The target was large ribosomal subunit protein bL28 from Cytomitobacter: MRICLVTGHRVQHGHNVSHANNKTKRLFLPNLHSKNVVSEIRKKEIKILISHRGERTMTKYGGFDQFLLNAKNRKLTVDAKEQKRKLQKYLKKQAKKA

The starting antibody Fv, numbered sequentially along each chain, was: VH: QVQLQQSGADLVRPGASVKLSCTASGFTFTSHLMHWVKQRPEQGLEWIGRIVPADGDTKYAPKFQDKATLTADTSSNTAYLQLSSLTSEDTAVYYCGRLYFDSSWGQGTTLTVSS VL: DIVMTQSQKLMSTSVGDRVSITCKASQILNFNMAWYQQKPGQSPKPLIYLISMRATGVPDRFTGSGSGTDFTLTINNVQSDDLADYFCLQSNGLPYTFGAGTKLELK

In silico complex, binder last:
């Protein structure tokens, strides 16, 4: 299932009802693309699936890491929560080394 | 290297308006936020607001919502802070900055509002 | 608004000492807490971001710690170059807010 990591927008499946008793499935794709985003904290490129709306949202938070840290958890997608968990684990490890 | 070059010191009269500038180099201007901060000796540092240069979106601290206007010109990589209806309370040093993780600040612009 | 309280306005110290500067938030913060150094006539210089991450070029004698509402900047082996004002910042919620600052001076 293709889903924007930031917004949770999914591939939409539409149905066209035909007068011949057949339904045609029509795939409505949000404009999703693969993007290598940089985690400035982890010093790592991460490949994500994202929409243009997702990119604007991420920019308004101040980047990928800021989005993960500041967006409300209940609004995060499963993939975003996993990335947030990795980021928090990294930060805890770095704090222990200090 | 990231550089934020701010406009020079300004002396203005009460009631006037002023537009302070902040020109960015060494990074992609449209991929970052630009923040503005006011500093007075007894009041400390106060966040004014931020702009997203890519689309002009702004957020302001409530205290500055009727005082400040943030704009950006992506063709010149320049952010602007306009202050209106100036009073002595607007006498301060004003900074632009990327208030991001490893932040970068401009050198500051001193504004003096005097009769 | 989130209030950031630096209870000490002025701290006297000697070269070689260990100093701890505190900052208390009015509500629990995420990692978005930072420390800045400022000297007269200069813009703020980043020291620490995300509670404990040192900014570029900051010596390892500067350390940040804390969680929740209580945060500390520790300066080990204080140098004369460290005599400055120190501010905390929260960027957890809008508006962003700064502590009032702690001035570190000799003796």
């Amino acid at each position: 299932m293709r889903i924007c990591l930031v917004t949770g927008h999914r591939v939409q499946h539409g149905h066209n009802v035909s007068h011949a008793n057949n339904k045609t499935k029509r795939l409505f794709l949000p404009n999703l693309h693969s993007k290598n985003v940089v985690s400035e904290i982890r010093k790592k490129e991460i490949k994500i699936l994202i929409s243009h709306r997702g990119e604007r949202t991420m920019t308004k938070y101040g980047g990928f890491d800021q989005f993960l840290l500041n967006a409300k958890n209940r609004k995060l997608t499963v993939d975003a929560k996993e990335q947030k968990r990795k980021l928090q684990k990294y930060l805890k490890k770095q704090a222990k080394k200090a | 290297q990231v550089q934020l070059q701010q406009s020079g010191a300004d002396l203005v009269r009460p009631g006037a308006s002023v537009k302070l500038s902040c020109t960015a180099s060494g990074f992609t201007f449209t991929s970052h936020l630009m923040h503005w901060v006011k500093q007075r000796p007894e009041q400390g540092l106060e966040w004014i607001g931020r702009i997203v240069p890519a689309d002009g979106d702004t957020k302001y601290a409530p205290k500055f919502q009727d005082k400040a206007t943030l704009t950006a010109d992506t063709s010149s990589n320049t952010a602007y802070l306009q202050l209106s209806s100036l009073t002595s309370e607007d006498t301060a040093v004003y900074y632009c900055g990327r208030l991001y993780f490893d932040s970068s600040w401009g050198q500051g612009t001193t504004l003096t509002v005097s009769s | 608004d989130i209030v950031m309280t630096q209870s000490q306005k002025l701290m006297s110290t000697s070269v070689g000492d260990r100093v701890s500067i505190t900052c208390k938030a009015s509500q629990i913060l995420n990692f978005n807490m930072a420390w800045y150094q400022q000297k007269p006539g200069q813009s703020p210089k980043p020291l620490i971001y995300l509670i404990s991450m040192r900014a570029t070029g900051v010596p390892d004698r500067f350390t940040g710690s804390g969680s929740g509402t209580d945060f500390t900047l520790t300066i080990n082996n204080v140098q004369s170059d460290d005599l400055a004002d120190y501010f905390c910042l929260q960027s957890n919620g809008l508006p962003y807010t700064f502590g009032a600052g702690t001035k570190l001076e000799l003796k």

All structures and binding effects described here were predicted by computation, not measured in a laboratory.

## Round 1: heavy-chain Y100R and F101Q

In CDR-H3, Y100 hydrogen-bonded to target E40, while F101 packed against target I41, D65 and Q66. The variant was predicted to bind more weakly, so the starting design remained the reference, the best so far. R100 hydrogen-bonded to target Q66 and N70, but Q101 only grazed target E40 and G62. Losing the phenyl ring's packing probably outweighed the new polar contacts.

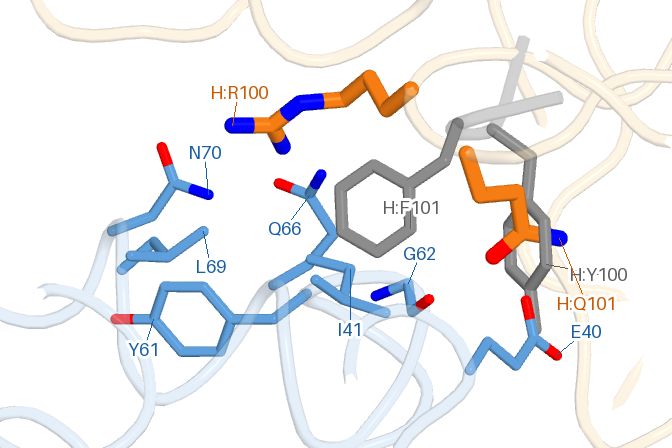
Heavy-chain Y100R and F101Q near target E40, I41, Q66 and N70, with old side chains gray, new ones orange and target residues blue. The close-ups each come from a single predicted structure, whose polar contacts are dashed; the text goes by what most predictions agree on, which may be fewer bonds.

## Round 2: heavy-chain V52M, light-chain N30H

V52 in CDR-H2 rested against target K60, and N30 in CDR-L1 hydrogen-bonded to target N70 and the L69 backbone. The modelled interface deteriorated sharply, and no reliable binding pose emerged. Both replacements were bulkier, so either might have crowded its site.

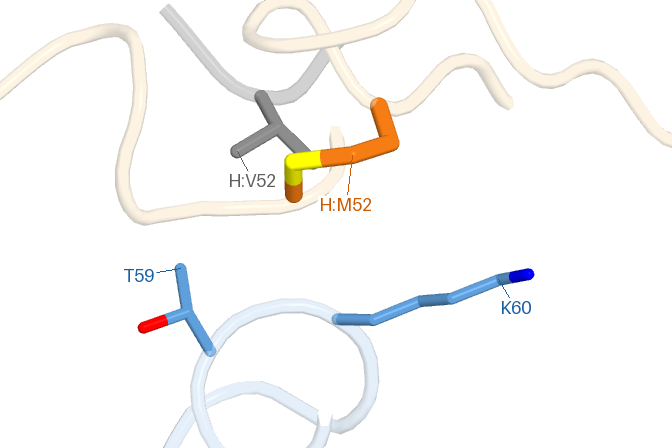
Heavy-chain V52M beside target T59 and K60.

## Round 3: heavy-chain L33V and D57N

L33 in CDR-H1 touched target K60 and G62, and D57 in CDR-H2 formed a salt bridge with that lysine. Predicted binding was essentially unchanged, and the reference stayed. V33 and N57 still lay against target K60, but the G62 contact and the salt bridge were gone, suggesting that neither was essential.

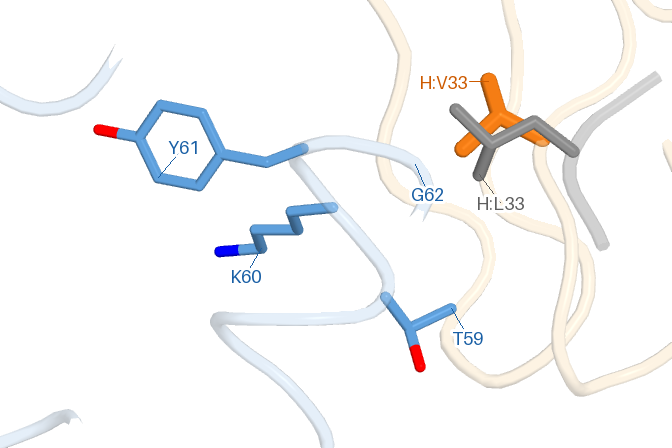
Heavy-chain L33V near target K60 and G62.

## Round 4: heavy-chain F101L, light-chain N32Y

F101 covered target I41, D65 and Q66, while N32 in CDR-L1 hydrogen-bonded to target N70. This variant was expected to be a much weaker binder. It could not be placed reliably on the target. Leucine may have covered too little surface, or tyrosine may have been too large for the asparagine's place.

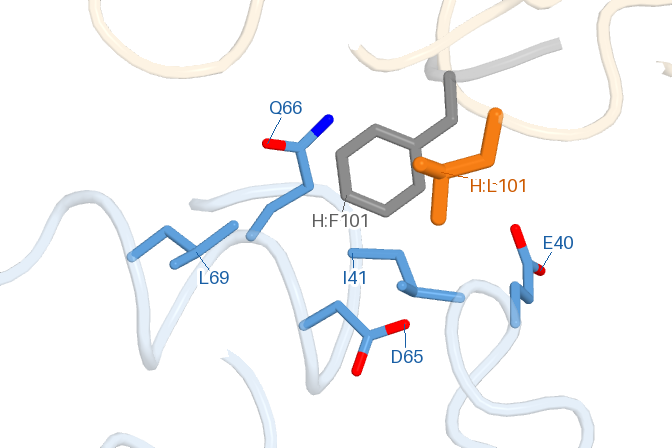
Heavy-chain F101L among target I41, D65 and Q66.

## Round 5: heavy-chain Y100F, light-chain F31S

These swaps removed the Y100 hydroxyl that bonded to target E40 and the CDR-L1 ring that lay on target Q88 and L91. The modelled interface was about as good as before, and the reference was kept. F100 packed on target Q66, while S31 had no lasting contact. New salt bridges, from heavy-chain R98 to target E40 and heavy-chain D102 to target K43, may have offset the losses.

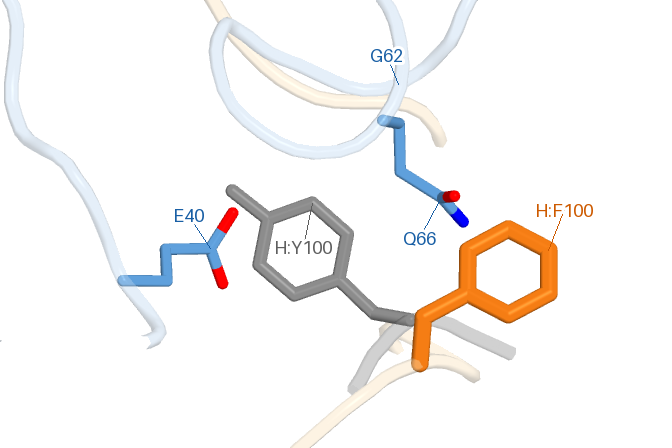
Heavy-chain Y100F near target E40 and Q66.

## Round 6: light-chain N30Y and Y49I

N30 bonded to target N70 and the L69 backbone, and framework residue Y49 leaned on target I41. The variant was predicted to bind far more weakly. With no dependable pose the cause was unclear, though this was another failure involving a ring in place of N30's small amide.

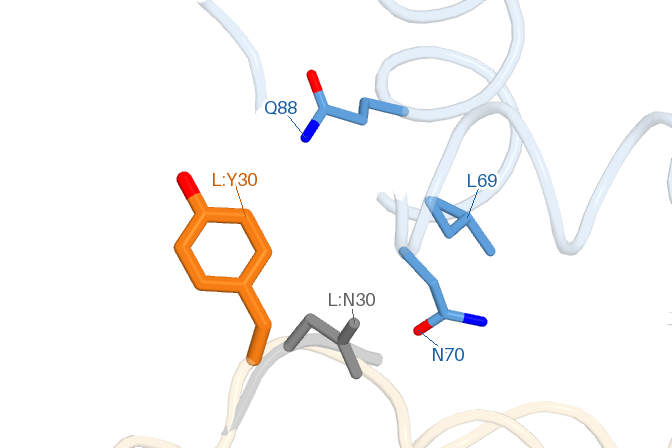
Light-chain N30Y near target L69, N70 and Q88.

## Round 7: heavy-chain D57Q, light-chain N32G

D57 paired with target K60, and N32 hydrogen-bonded to target N70. The modelled interface deteriorated badly, leaving no trustworthy pose. Since the D57 charge had been dispensable in round 3, the likelier causes were glutamine's extra length or the loss of the N32 side chain.

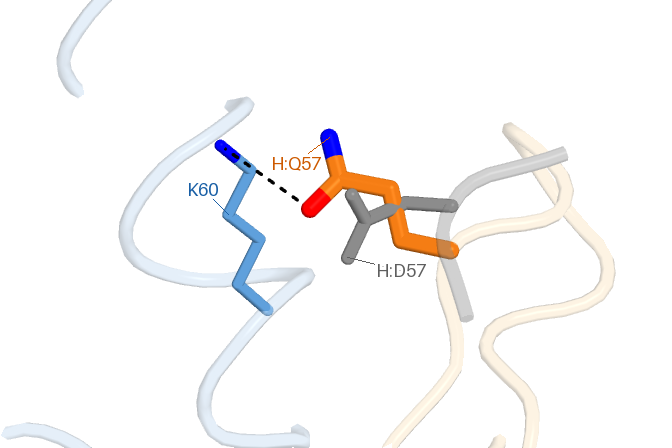
Heavy-chain D57Q beside target K60.

## Round 8: heavy-chain F101E, light-chain N92Q

F101 sat on target I41, D65 and Q66, whereas N92 in CDR-L3 only brushed target N70. The pair was expected to make a far weaker binder. No convincing pose was found. Glutamate would have put a negative charge beside the target's hydrophobic I41 and acidic E40 and D65, a plausible cause that was not tested alone.

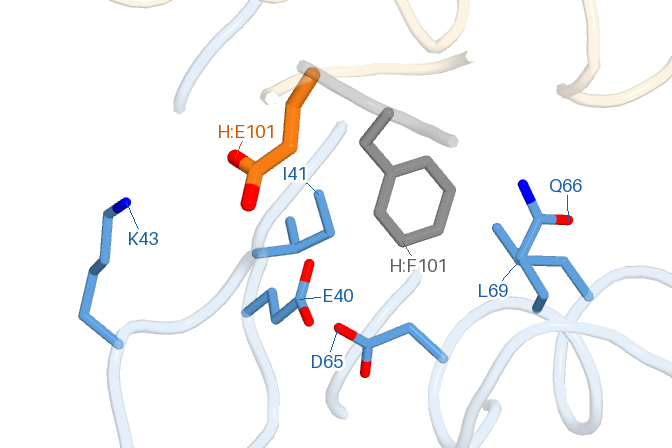
Heavy-chain F101E laid onto the earlier design's pose, near target E40, I41 and D65.

## Round 9: heavy-chain V52P and Y100E

V52 contacted target K60, and Y100 bonded to target E40. Predicted binding hardly moved, so the reference stood. P52 just reached target T59, and E100 settled against target G62 and Q66. Position 100 apparently had room to accommodate quite different side chains.

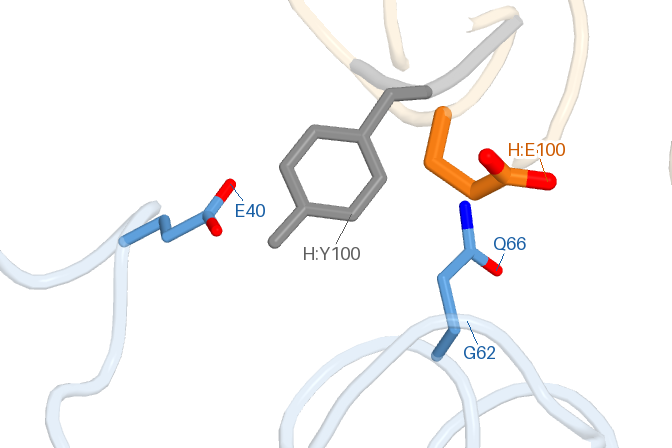
Heavy-chain Y100E near target E40, G62 and Q66.

## Round 10: heavy-chain V52D and F101R

Charged residues replaced V52, which touched target K60, and F101, which covered target I41, D65 and Q66. The variant was predicted to bind more weakly. D52 formed a salt bridge with target K60 and R101 with target E40, but the ring's packing disappeared, as did light-chain N30's bond to the target L69 backbone. Complementary charges seemed a poor substitute.

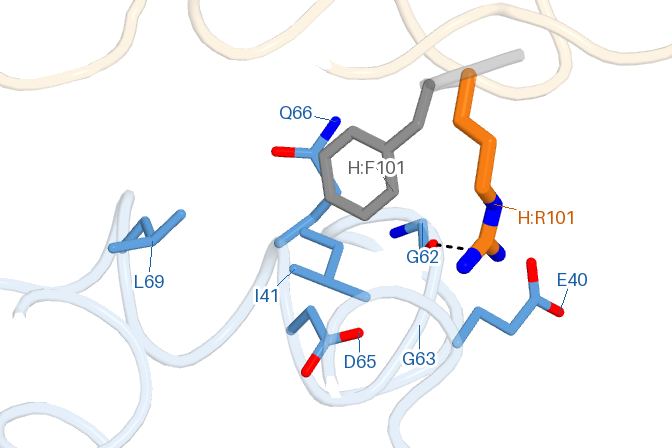
Heavy-chain F101R near target E40, I41, D65 and Q66.

## Round 11: heavy-chain R50S, light-chain F31Y

R50 in CDR-H2 made only glancing contact with target K60, while F31 packed on target Q88 and L91. The modelled interface deteriorated. Y31 kept those contacts and added target L69, but S50 made no steady contact. Heavy-chain D57 stopped packing on target K60, and light-chain N30 and S52 lost contacts with target L69 and A95, so the cost may have been indirect.

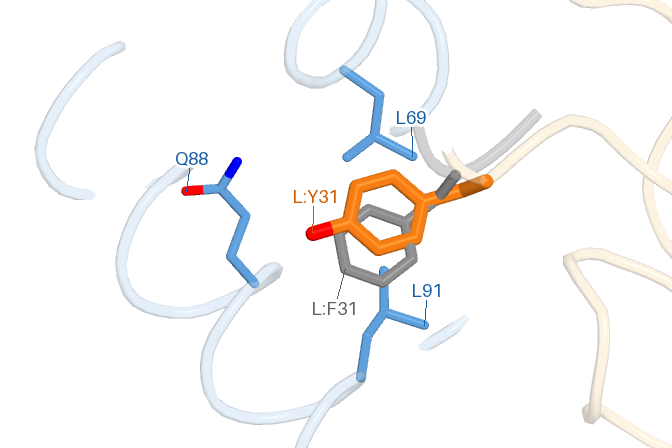
Light-chain F31Y against target L69, Q88 and L91.

## Round 12: heavy-chain L33T, light-chain N32I

L33 lay against target K60 and G62, and N32 bonded to target N70. The result was expected to be a weaker binder. T33 hydrogen-bonded to the target K60 backbone, I32 packed on target L69 and N70, and light-chain N30 switched from the target L69 backbone to Q88. Isoleucine's side chain cannot hydrogen-bond, which may explain the decline, although threonine could have contributed.

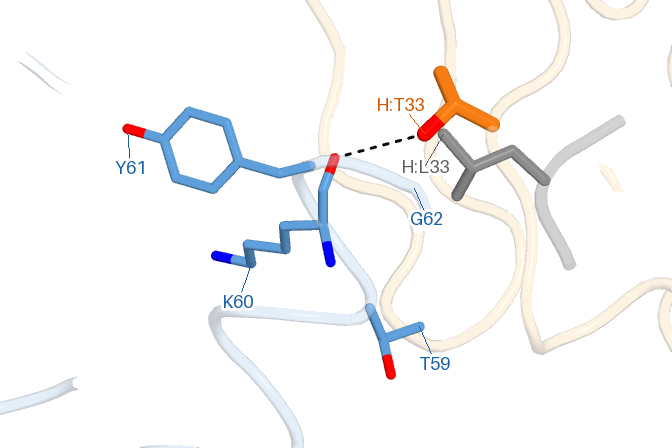
Heavy-chain L33T near target K60, Y61 and G62.

## Round 13: light-chain N30T and M53N

N30 bonded to target L69 and N70, while M53 in CDR-L2 rested on target L91 and Q94. The variant was predicted to bind much more weakly and had no reliable pose. Threonine may have missed the amide's hydrogen bonds, and a short polar residue was probably a poor cover for target L91.

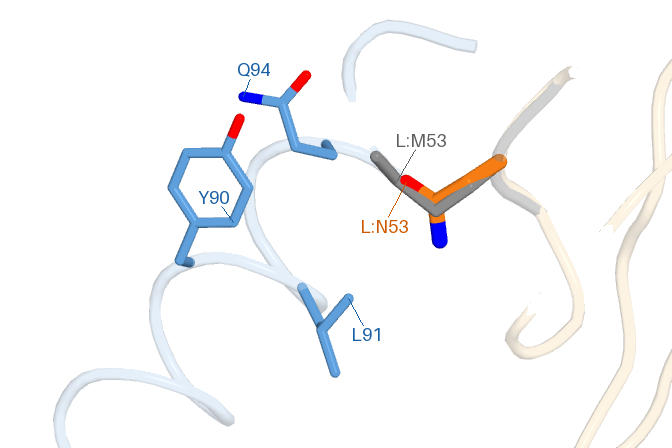
Light-chain M53N laid onto the earlier design's pose, near target L91 and Q94.

## Round 14: light-chain F31G and M53T

Both original residues touched target L91, with F31 also reaching target Q88 and M53 target Q94. The modelled interface deteriorated severely, and the pose became uncertain. Because F31S had been tolerated in round 5, the trouble may have come from losing M53, from glycine's flexibility, or from uncovering the leucine on both sides.

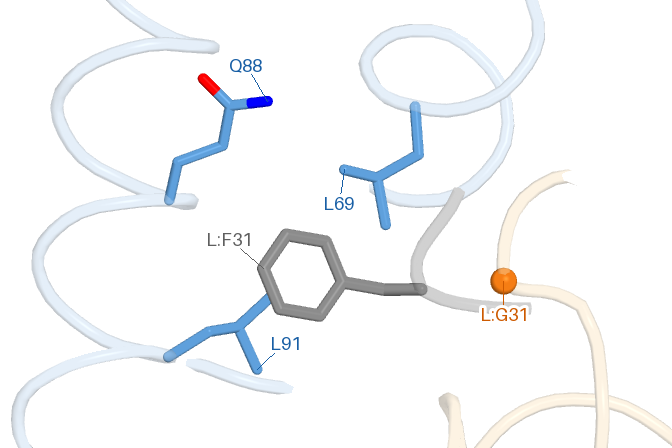
Light-chain F31G near target L69, Q88 and L91.

## Round 15: heavy-chain D57T, light-chain N92E

D57 made its salt bridge with target K60, and N92 lightly touched target N70. The variant was predicted to bind more tightly and became the reference. T57 only skimmed target K60 and E92 had no steady partner. Heavy-chain L33 gained target Y61, while light-chain N30 lost its bond to the target L69 backbone. These contacts did not clearly explain the gain.

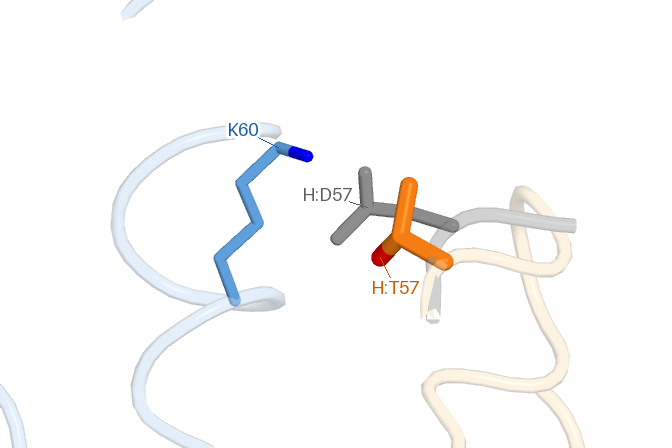
Heavy-chain D57T beside target K60.

## Round 16: heavy-chain Y100R, light-chain L94Y

In the new reference, Y100 packed on target Q66, and L94 in CDR-L3 had no consistent target contact. The modelled interface improved, and both swaps were carried forward. R100 formed a salt bridge with target E40, while Y94 remained unengaged. Light-chain N30 gained bonds to target Q88 and the L69 backbone, and light-chain N32 moved from target N70 to that backbone. Unlike in round 1, arginine had F101 beside it, suggesting that F101Q had caused the earlier setback.

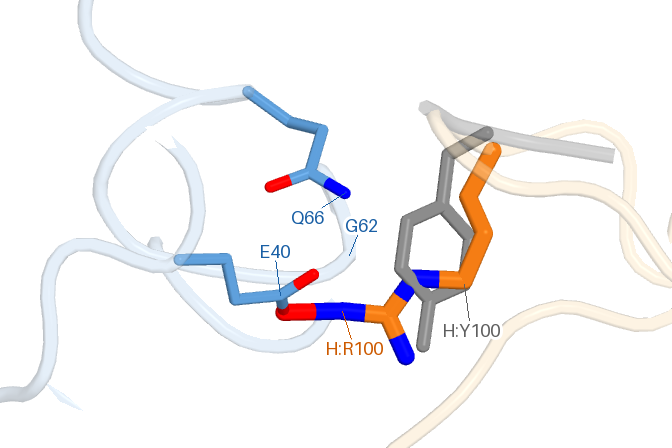
Heavy-chain Y100R near target E40, G62 and Q66.

## Round 17: heavy-chain S31K, light-chain S52A

S31 in CDR-H1 grazed target G62, and S52 in CDR-L2 sat against target A95. The variant was expected to be a stronger binder and took over as the reference. K31 and A52 kept the same contacts. Heavy-chain R100 traded its salt bridge for packing on target Q66 and a hydrogen bond to target N70, and heavy-chain F101 extended onto target E40. Alanine may have suited the nonpolar A95 better, but neither swap was tested alone.

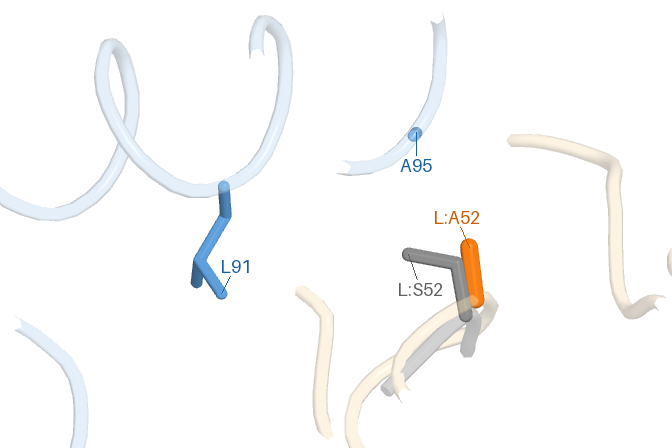
Light-chain S52A near target L91 and A95.

## Round 18: light-chain F31Q and A52F

F31 now packed on target Q88, L91 and K92, and A52 on target A95. The variant was predicted to bind more weakly and was dropped. Q31 hydrogen-bonded to target Q88, and F52 spread over target L91, Q94 and A95. The bulkier residue may have shifted the antibody: heavy-chain R100 left target Q66 and N70 for E40, heavy-chain L33 lost target Y61, and heavy-chain K31 approached the like-charged target K35.

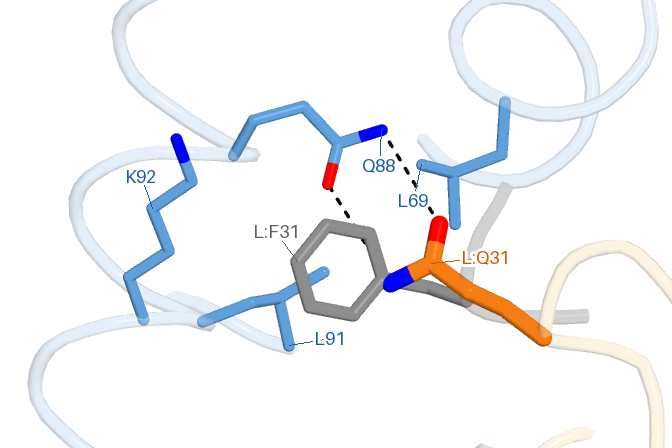
Light-chain F31Q near target Q88, L91 and K92.

## What the predictions favored

The best design came from round 17 and was predicted to bind far more tightly than the start, with a confidently modelled interface. It carried heavy-chain S31K, D57T and Y100R, and light-chain S52A, N92E and L94Y.

Its sequence was: VH: QVQLQQSGADLVRPGASVKLSCTASGFTFTKHLMHWVKQRPEQGLEWIGRIVPADGTTKYAPKFQDKATLTADTSSNTAYLQLSSLTSEDTAVYYCGRLRFDSSWGQGTTLTVSS VL: DIVMTQSQKLMSTSVGDRVSITCKASQILNFNMAWYQQKPGQSPKPLIYLIAMRATGVPDRFTGSGSGTDFTLTINNVQSDDLADYFCLQSEGYPYTFGAGTKLELK

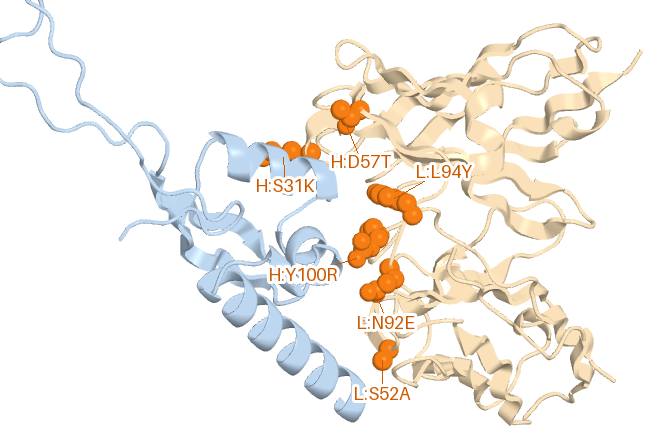
The final complex, with the target pale blue, the binder pale orange and side chains that differ from the start as orange spheres.

Because swaps came in pairs, these preferences were inferred from patterns. The predictions favored phenylalanine at heavy-chain 101, spread over target E40, I41, D65, Q66 and L69. Every variant replacing it lost ground. Heavy-chain 100 was more permissive, with arginine reaching target Q66 and N70 in the best design.

On the light chain, the predictions favored small amides at N30 and N32, which ended up hydrogen-bonding to target Q88 and the L69 backbone. The backbones of light-chain S91 and E92 bonded to target N70. Target L91 was covered by hydrophobic light-chain F31, L50 and M53, with a small A52 against target A95, although F31 proved dispensable in one pairing.

Target K60 was met by heavy-chain V52, a salt bridge from heavy-chain D55 and a hydrogen bond from heavy-chain T57, while heavy-chain L33 packed on target Y61. Short side chains seemed preferable at heavy-chain 52 and 57, and a charge at 57 was unnecessary.

The models argued against replacing light-chain N30 or N32, putting short polar residues at light-chain 53, and giving up the heavy-chain F101 ring, even in exchange for a salt bridge.